# Side-chain swaps in an antibody Fv designed against Brucella BMEII0036

The target is the OmpA-like domain of BMEII0036, a putative type IV secretion system outer membrane lipoprotein from Brucella melitensis biotype 1.

Target sequence: WPARPPKQTVNVYFPQDVTVFRPTSAQINQLHTLLWPVPKHINVRGLTDNSCPPPGDTQVARVRALAIYNWLINQGVPASRITISYAPVKDYASNAPLSPGRVLNRRVDIEILRK

Starting Fv, with VH and VL each numbered sequentially: VH: QVQLVQSGAEVKKPGASVKVSCKASGYDFAKHYTHWVRQAPGQGLEWMGYIVPFADYIKYNEKFKGKATMTSDTSASTAYMELSSLRSDDTAVYYCARAREFNELYLAYWGQGTTVTVSS VL: DIVMTQSPSTLSASVGDRVTITCKASQSVSSYLAWYQQKPGKAPKLLISDASKLQSGVPSRFSGSGSGTEFTLTISSLQPDDFATYFCQQTYTDDTTFGQGTKLEIK

Co-folded model of the target and the binder:
């Protein structure tokens, strides 16, 4: 059987007013471990705090997802194996108050699929 | 070979508008920030904002909201900045610029600048 | 907005001198600071990113240091080509800001 689970997700948080991806050494090491051998597919999901976000929240989530996408490309992941998408926060934090939900708007999920 | 080539100098009267262009080449224009930076004569650099065409996103420096309008044409790999209701203190050189890498805001590539002169 | 303050505003020096230009931020910008050189009639040139990372093609006499709120650009031995205006820039937030500039003039 595979030594690795078929699906793994890395949560990336962005500081307020930041759209560039600035991984820590620990995050780089974690991602490199997950990217070798190259996964079958990677979903890069920019998150918002609801299914009907205010104007601009979707676009900011796209910029953050794009930052992760470009980082993965620079690591040698083929573009054909990466999908950029956006998803509502309720896929992630069903019990979050409004304030914690707004923190989650600054998150991108890197979903790594091996099967 | 990333290149940013801007439109030529403009002389305008107060109250007019001007649209400066910035044609990008050598990269995927839609998936990068294009920044606009202004420099009045003898003055420092002022960041005006950026546009990310792929994300349909524009961020303005609050100082220039209502004065500047940023747009792009991805099929032409061209960013535009329009200045409305020109005044003499809008006289400046206007630059477009790009970071070296998407994950940076350090501006490694600059257009040659477009001089806009507003005089009566 | 994060305010970037450079000192001195003007610096007079001779070829061969060691010069230091200081940039102070109104709040911590971690190491997210760049230095630019600009000559009259030309676009700025990126010299240093990430406070201390020398850009390709920039002479090794240029160096940067600092973190948090205080940063320095040092030129170890001035050359004639170095007389220009220098700007710092914080890139910690997307609302990036420049210092007001330091003009380095020949004495």
């Amino acid at each position: 059987w595979p030594a690795r689970p078929p699906k793994q997700t890395v949560n990336v948080y962005f500081p307020q007013d930041v759209t560039v991806f600035r991984p820590t050494s620990a995050q780089i090491n974690q991602l490199h471990t997950l990217l070798w051998p190259v996964p079958k597919h990677i979903n890069v999901r920019g998150l918002t705090d609801n299914s009907c976000p205010p104007p601009g929240d979707t676009q900011v989530a796209r910029v953050r997802a794009l930052a992760i996408y470009n980082w993965l490309i620079n690591q040698g992941v083929p573009a054909s194996r990466i999908t950029i998408s956006y998803a509502p926060v309720k896929d992630y934090a069903s019990n979050a108050p409004l304030s914690p939900g707004r923190v989650l708007n600054r998150r991108v999920d890197i979903e790594i699929l091996r099967k | 070979q990333v290149q940013l080539v801007q439109s030529g100098a403009e002389v305008k009267k107060p109250g007019a508008s001007v649209k400066v262009s910035c044609k990008a080449s050598g990269y995927d224009f839609a998936k990068h920030y294009t920044h606009w930076v202004r420099q009045a004569p003898g003055q420092g650099l002022e960041w005006m904002g950026y546009i990310v065409p792929f994300a349909d996103y524009i961020k303005y420096n609050e100082k220039f909201k209502g004065k500047a309008t940023m747009t792009s044409d991805t099929s032409a790999s061209t960013a535009y900045m329009e200045l409305s209701s020109l005044r003499s203190d809008d006289t400046a050189v206007y630059y477009c610029a790009r970071a070296r890498e998407f994950n940076e805001l350090y501006l490694a590539y600059w257009g040659q600048g477009t001089t806009v002169t507003v005089s009566s | 907005d994060i305010v970037m303050t450079q000192s001195p505003s003007t610096l007079s020096a001779s070829v061969g001198d060691r010069v230091t230009i200081t940039c102070k931020a109104s709040q911590s910008v971690s190491s997210y600071l760049a230095w630019y050189q600009q000559k009259p009639g030309k676009a700025p040139k990126l010299l240093i990113s990430d406070a201390s990372k020398l850009q390709s093609g920039v002479p090794s006499r240029f160096s940067g240091s600092g973190s948090g709120t205080e940063f320095t650009l040092t030129i170890s031995s001035l050359q004639p080509d170095d007389f220009a205006t220098y700007f710092c820039q914080q890139t910690y937030t997307d609302d990036t800001t420049f210092g007001q500039g330091t003009k380095l003039e020949i004495k």

None of these binders has been made or assayed; all structures and binding effects are predictions.

## 1. VL Y92L and VL D95S

Swapping in VL Y92L and VL D95S gives a predicted gain, and this design becomes the parent for the next step. VL D95 places a negative charge near target D17, whereas serine hydrogen-bonds to that residue, and VH K59 gains a salt bridge to it. VL position 92 keeps its backbone hydrogen bond to target R22. Relief of charge repulsion may contribute, but neither swap is isolated.

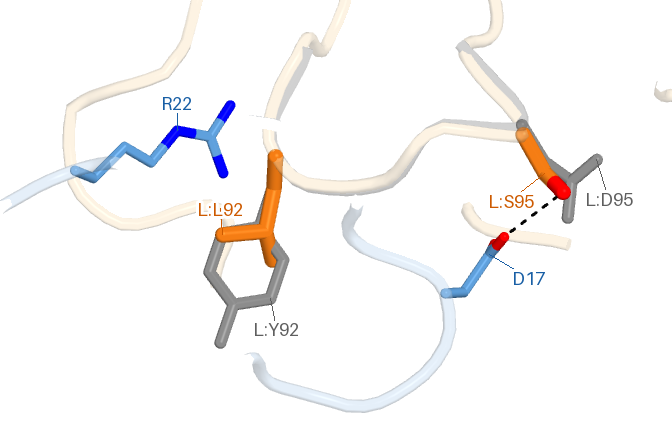
VL Y92L and VL D95S beside target D17 and R22, with old side chains gray, new ones orange and target residues blue. Each close-up shows one of several predicted models, with close polar atoms joined by dashes; the description keeps to bonds found in a majority of the models.

## 2. VL S31D

VL S31D leaves computed binding about the same, and the parent stays. Neither residue at this CDR-L1 position makes steady contact with the target, so the added charge probably has nothing to act on.

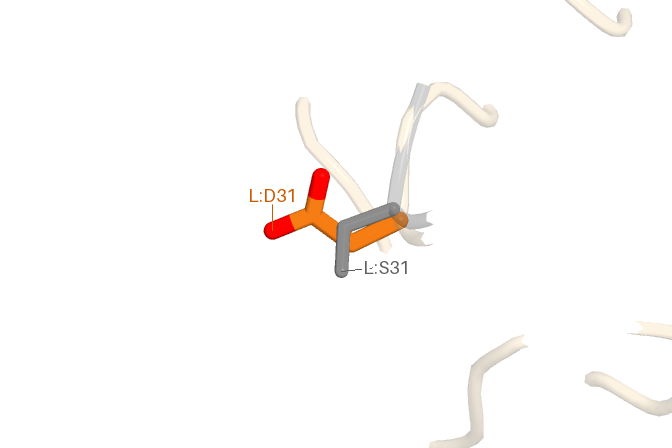
VL S31D, with no target residue near enough to draw.

## 3. VL S95K

With VL S95K, predicted binding is essentially unchanged, and the swap is dropped. Lysine gives up serine's hydrogen bonds to target D17, and the VH K59 salt bridge disappears too. Either these bonds matter little, or new packing of VH Y33 against target V20 and VL T93 against target V18 compensates.

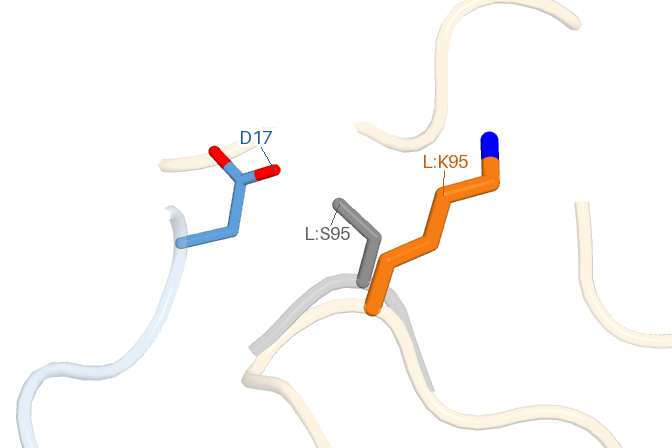
VL S95K with target D17.

## 4. VH D56N and VH E104N

Together, VH D56N and VH E104N make no appreciable predicted difference and are not kept. Both remove acids that only graze the target. VH N56 gains a backbone hydrogen bond to target Q59, while the contacts of VH N104 remain glancing. Nearby changes may cancel: VH E101 gains a backbone hydrogen bond to target N70 as VH F102 loses its packing there.

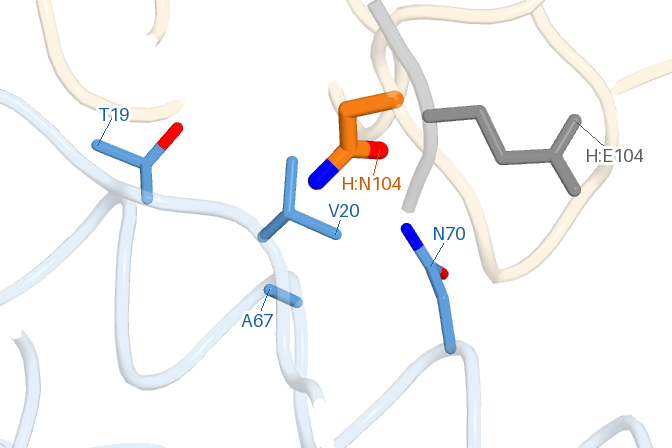
VH E104N among target T19, V20, A67 and N70.

## 5. VH A55Y and VH N103W

Computed binding goes down with VH A55Y and VH N103W, so the parent stands. In CDR-H2, tyrosine retains alanine's contacts with target R62 and V63 and reaches target L66, which VH F54 stops touching. In CDR-H3, tryptophan trades a hydrogen bond to the target F21 backbone for packing against target F21, W71 and N74. Crowding along the target helix or the missing bond could each account for the loss.

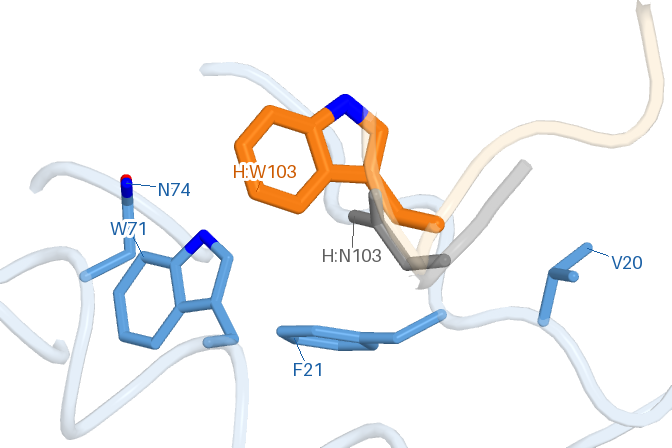
VH N103W with target V20, F21, W71 and N74.

## 6. VH A55S and VL L92Q

The pair VH A55S and VL L92Q is neutral in the prediction and is set aside. Serine fits against target R62 and V63 as alanine does, consistent with their similar size. VL Q92 preserves the bond to target R22, which uses the binder's backbone and so need not depend on the side chain.

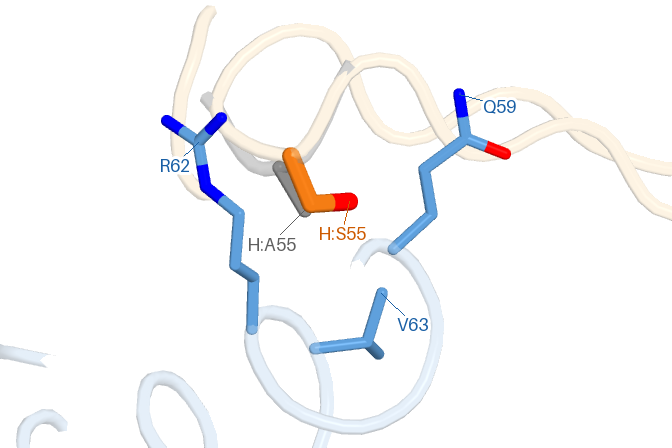
VH A55S beside target Q59, R62 and V63.

## 7. VL D94N

VL D94N holds computed binding level and is not adopted. Asparagine reproduces the whole network of this CDR-L3 aspartate: a main-chain hydrogen bond with target D17, packing along target D17, V18 and T19, and hydrogen bonds to the backbone and side chain of target T19. Shape and hydrogen bonding therefore seem more important here than charge.

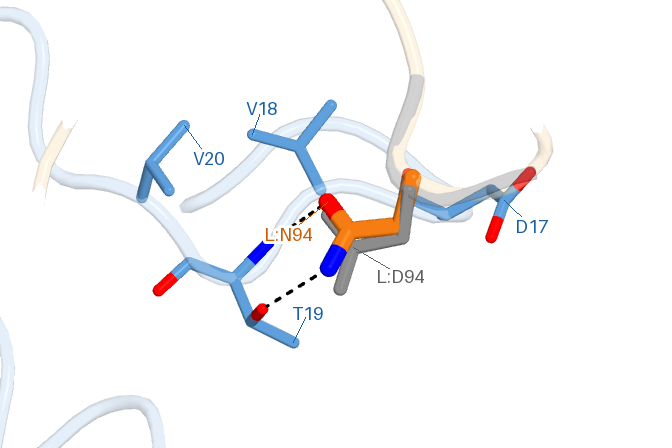
VL D94N against target D17, V18, T19 and V20.

## 8. VL T93D

Neither a predicted gain nor a loss follows VL T93D, and the parent is retained. Both side chains rest against target D17, but aspartate also brings a like charge close to it. The tolerance suggests that repulsion at this spot carries little cost.

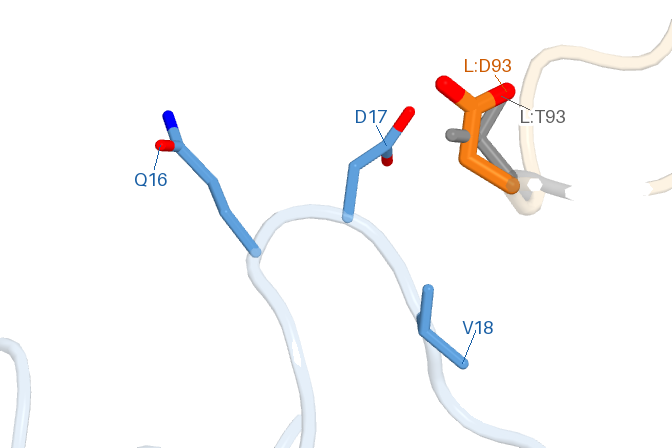
VL T93D near target Q16, D17 and V18.

## 9. VH Y57L

After VH Y57L, computed binding is about where it was, so tyrosine stays. Leucine covers the same helical patch, target Q59, V60 and V63, which suggests that an aliphatic side chain can stand in for the ring. Surrounding contacts shift, with VH F102 reaching target V63 and VH K31 leaving target L66.

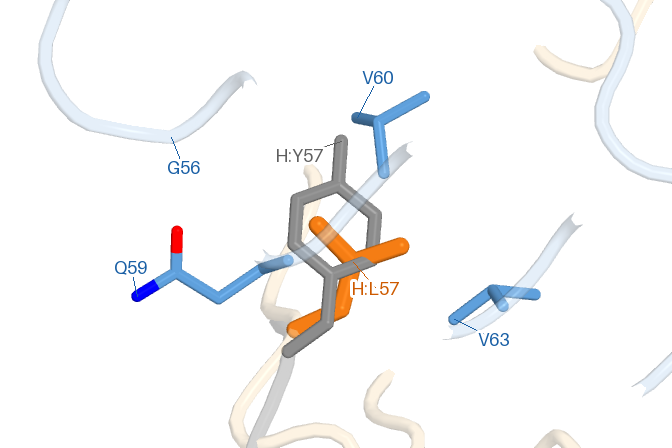
VH Y57L with target G56, Q59, V60 and V63.

## 10. VH F102Q and VH E104Y

Combining VH F102Q with VH E104Y produces a predicted loss, and both are discarded. Glutamine keeps phenylalanine's contacts with target W71 and N74 but not N70. Tyrosine, replacing a glutamate that hardly meets the target, lies against target A67 and N70 and hydrogen-bonds to the latter. Losing the nonpolar ring of VH F102 may outweigh these additions, though either swap could be responsible.

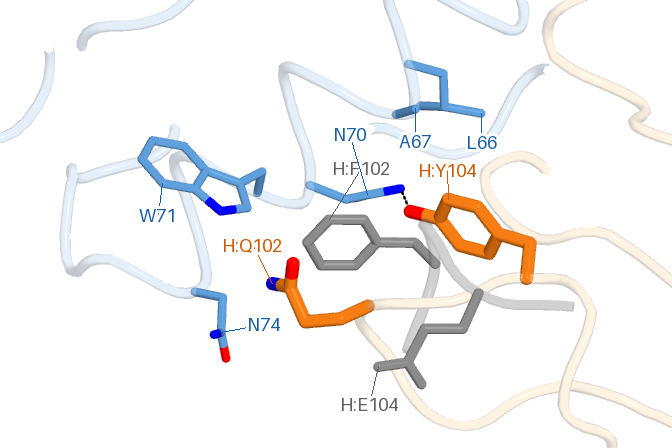
VH F102Q and VH E104Y with target L66, A67, N70, W71 and N74, the old binder overlaid on the new pose.

## 11. VH L105M and VL D94K

VH L105M and VL D94K cause a large predicted loss and are rejected. In the parent, VH L105 touches target V20 and VL D94 bonds to the target D17–T19 loop. The variant cannot be placed reliably on the target, so its contacts are unknown. A long, positive lysine would plausibly disrupt the network that aspartate and asparagine both support, but methionine may share the blame.

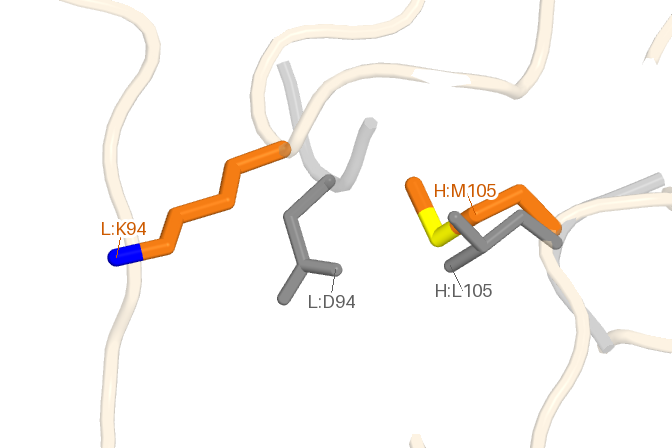
VL D94K and VH L105M, the old binder overlaid on the new pose, with no target residue near enough to draw.

## 12. VL L92E and VL S95D

Computed binding scarcely moves with VL L92E and VL S95D, leaving the parent in place. Restoring aspartate replaces the hydrogen bonds to target D17 with a like-charge approach and removes the VH K59 salt bridge. VL E92 keeps the backbone bond to target R22, and VL T91 adds a hydrogen bond there. That may compensate, or the predicted gain in step 1 may owe more to removing VL Y92 than its contacts suggest.

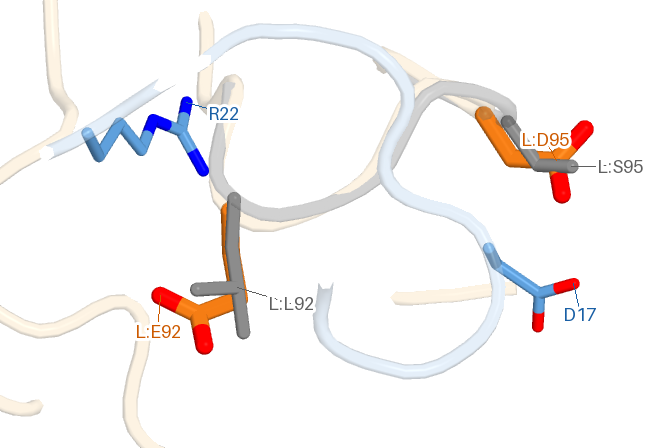
VL L92E and VL S95D with target D17 and R22.

## 13. VH K31L and VH Y57L

When VH K31L accompanies VH Y57L, computed binding goes down, and neither is kept. VH L57 again covers target Q59, V60 and V63. In CDR-H1, lysine lies against target L66 and Y69, whereas leucine only brushes L66; VH F102 also loses target N70. Because VH Y57L alone is neutral, the loss points to VH K31L or the combination, perhaps because leucine lacks lysine's reach.

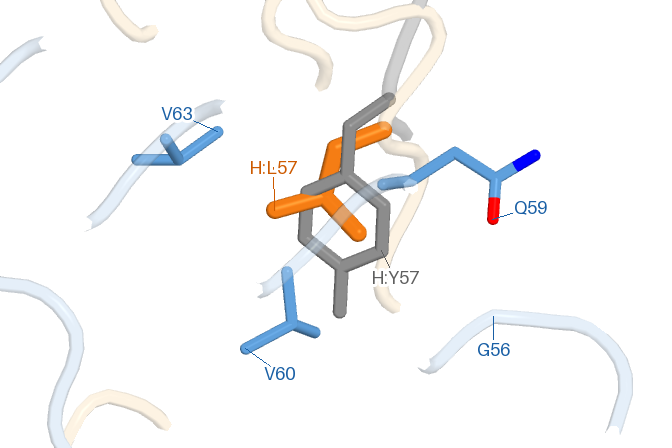
VH Y57L beside target G56, Q59, V60 and V63.

## 14. VH Y33N and VL D94Y

With VH Y33N and VL D94Y, computed binding goes down sharply, and the parent remains. VH Y33 normally hydrogen-bonds to target T19 and touches target V63, and VL D94 engages the same threonine. No dependable pose emerges for the variant. Disturbing both partners of target T19 is a plausible cause, although their shares cannot be separated.

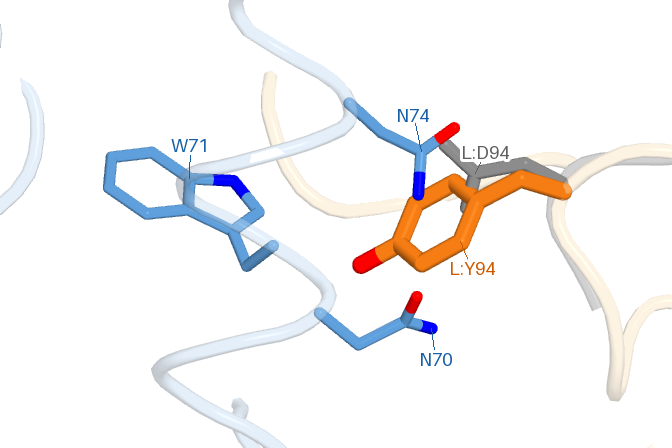
VL D94Y with target N70, W71 and N74, the old binder overlaid on the new pose.

## 15. VH E101D

VH E101D yields a slight predicted gain and enters the parent. Glutamate at this CDR-H3 position has no lasting target contact, while aspartate hydrogen-bonds to target N74 on the helix. VH Y33 also picks up target V20. Since charge is conserved, the shorter side chain probably positions its carboxylate better.

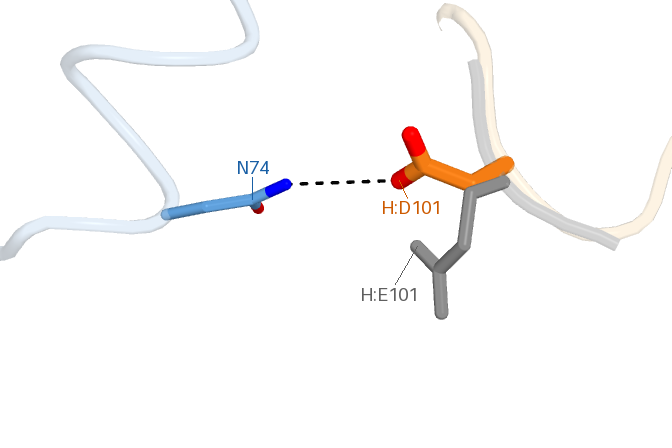
VH E101D with target N74.

## 16. VH A55W

VH A55W brings a slight predicted loss, so alanine is retained. Tryptophan keeps the contacts with target R62 and V63, bonds to the R62 backbone and extends to target L66, I84 and Y86. Meanwhile, VH F54 loses target I84, VH N103 loses packing against target A67, and VH K31 moves from target L66 to Y69 and N70. As with tyrosine here, the large ring appears to take surface from its neighbors.

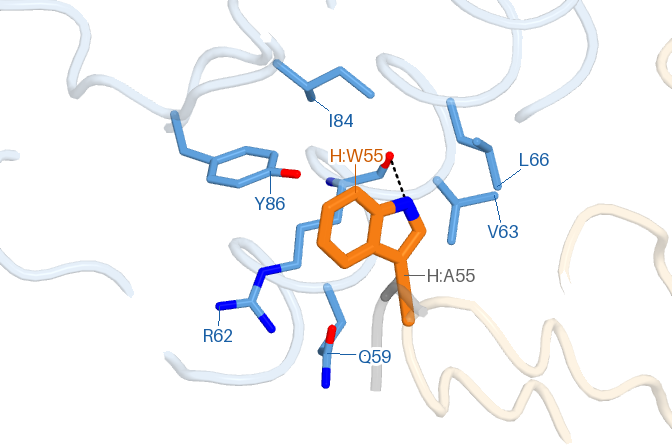
VH A55W among target Q59, R62, V63, L66, I84 and Y86.

## 17. VH D28N and VH Y33R

Computed binding goes up with VH D28N and VH Y33R, and both are carried forward. Arginine gives up tyrosine's packing against target V20 and V63 but hydrogen-bonds to the backbone of target T19 as well as its side chain. VH Y50 also gains a bond to that threonine, and VH F102 reaches target V63. VH position 28 has no steady contact before or after, making arginine the likelier contributor, though it is not tested alone.

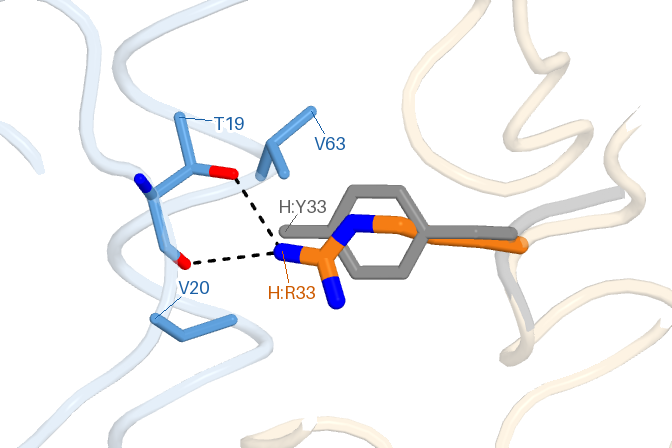
VH Y33R with target T19, V20 and V63.

## Final design and target preferences

The best design comes from step 17 and carries VH D28N, Y33R and E101D with VL Y92L and D95S, for a large predicted gain over the start.

Final Fv: VH: QVQLVQSGAEVKKPGASVKVSCKASGYNFAKHRTHWVRQAPGQGLEWMGYIVPFADYIKYNEKFKGKATMTSDTSASTAYMELSSLRSDDTAVYYCARARDFNELYLAYWGQGTTVTVSS VL: DIVMTQSPSTLSASVGDRVTITCKASQSVSSYLAWYQQKPGKAPKLLISDASKLQSGVPSRFSGSGSGTEFTLTISSLQPDDFATYFCQQTLTDSTTFGQGTKLEIK

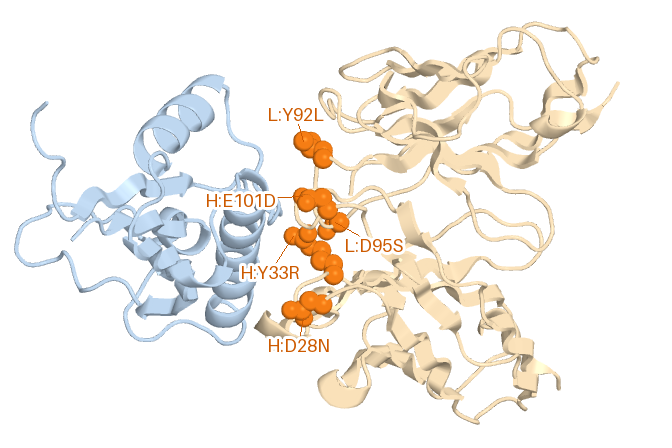
The final complex, with the target pale blue, the binder pale orange and side chains that differ from the start as orange spheres.

Along the target's D17–R22 loop, the predictions favor hydrogen bonding, particularly around T19. VL position 94 suits a compact aspartate or asparagine, joined in the best design by VH R33 and VH Y50. VL S95 and VH K59 engage target D17, although those bonds appear replaceable. VL position 92 meets target R22 through its backbone and accommodates varied side chains.

Along the target helix, the predictions favor nonpolar packing around V63 and L66. VH V52, F54 and F102 supply it, together with the long side chain of VH K31, tyrosine or leucine at VH position 57, and a small alanine or serine at VH position 55. The short acid VH D101 adds a bond to target N74, and VH N103 bonds to the target backbone in both loop and helix.

The predictions argue against large rings at VH position 55, even when they add contacts. Lysine or tyrosine at VL position 94, leucine at VH position 31 and glutamine at VH position 102 also warrant caution, though each appears only in a paired swap. Overall, they favor well-placed hydrogen bonds over added bulk.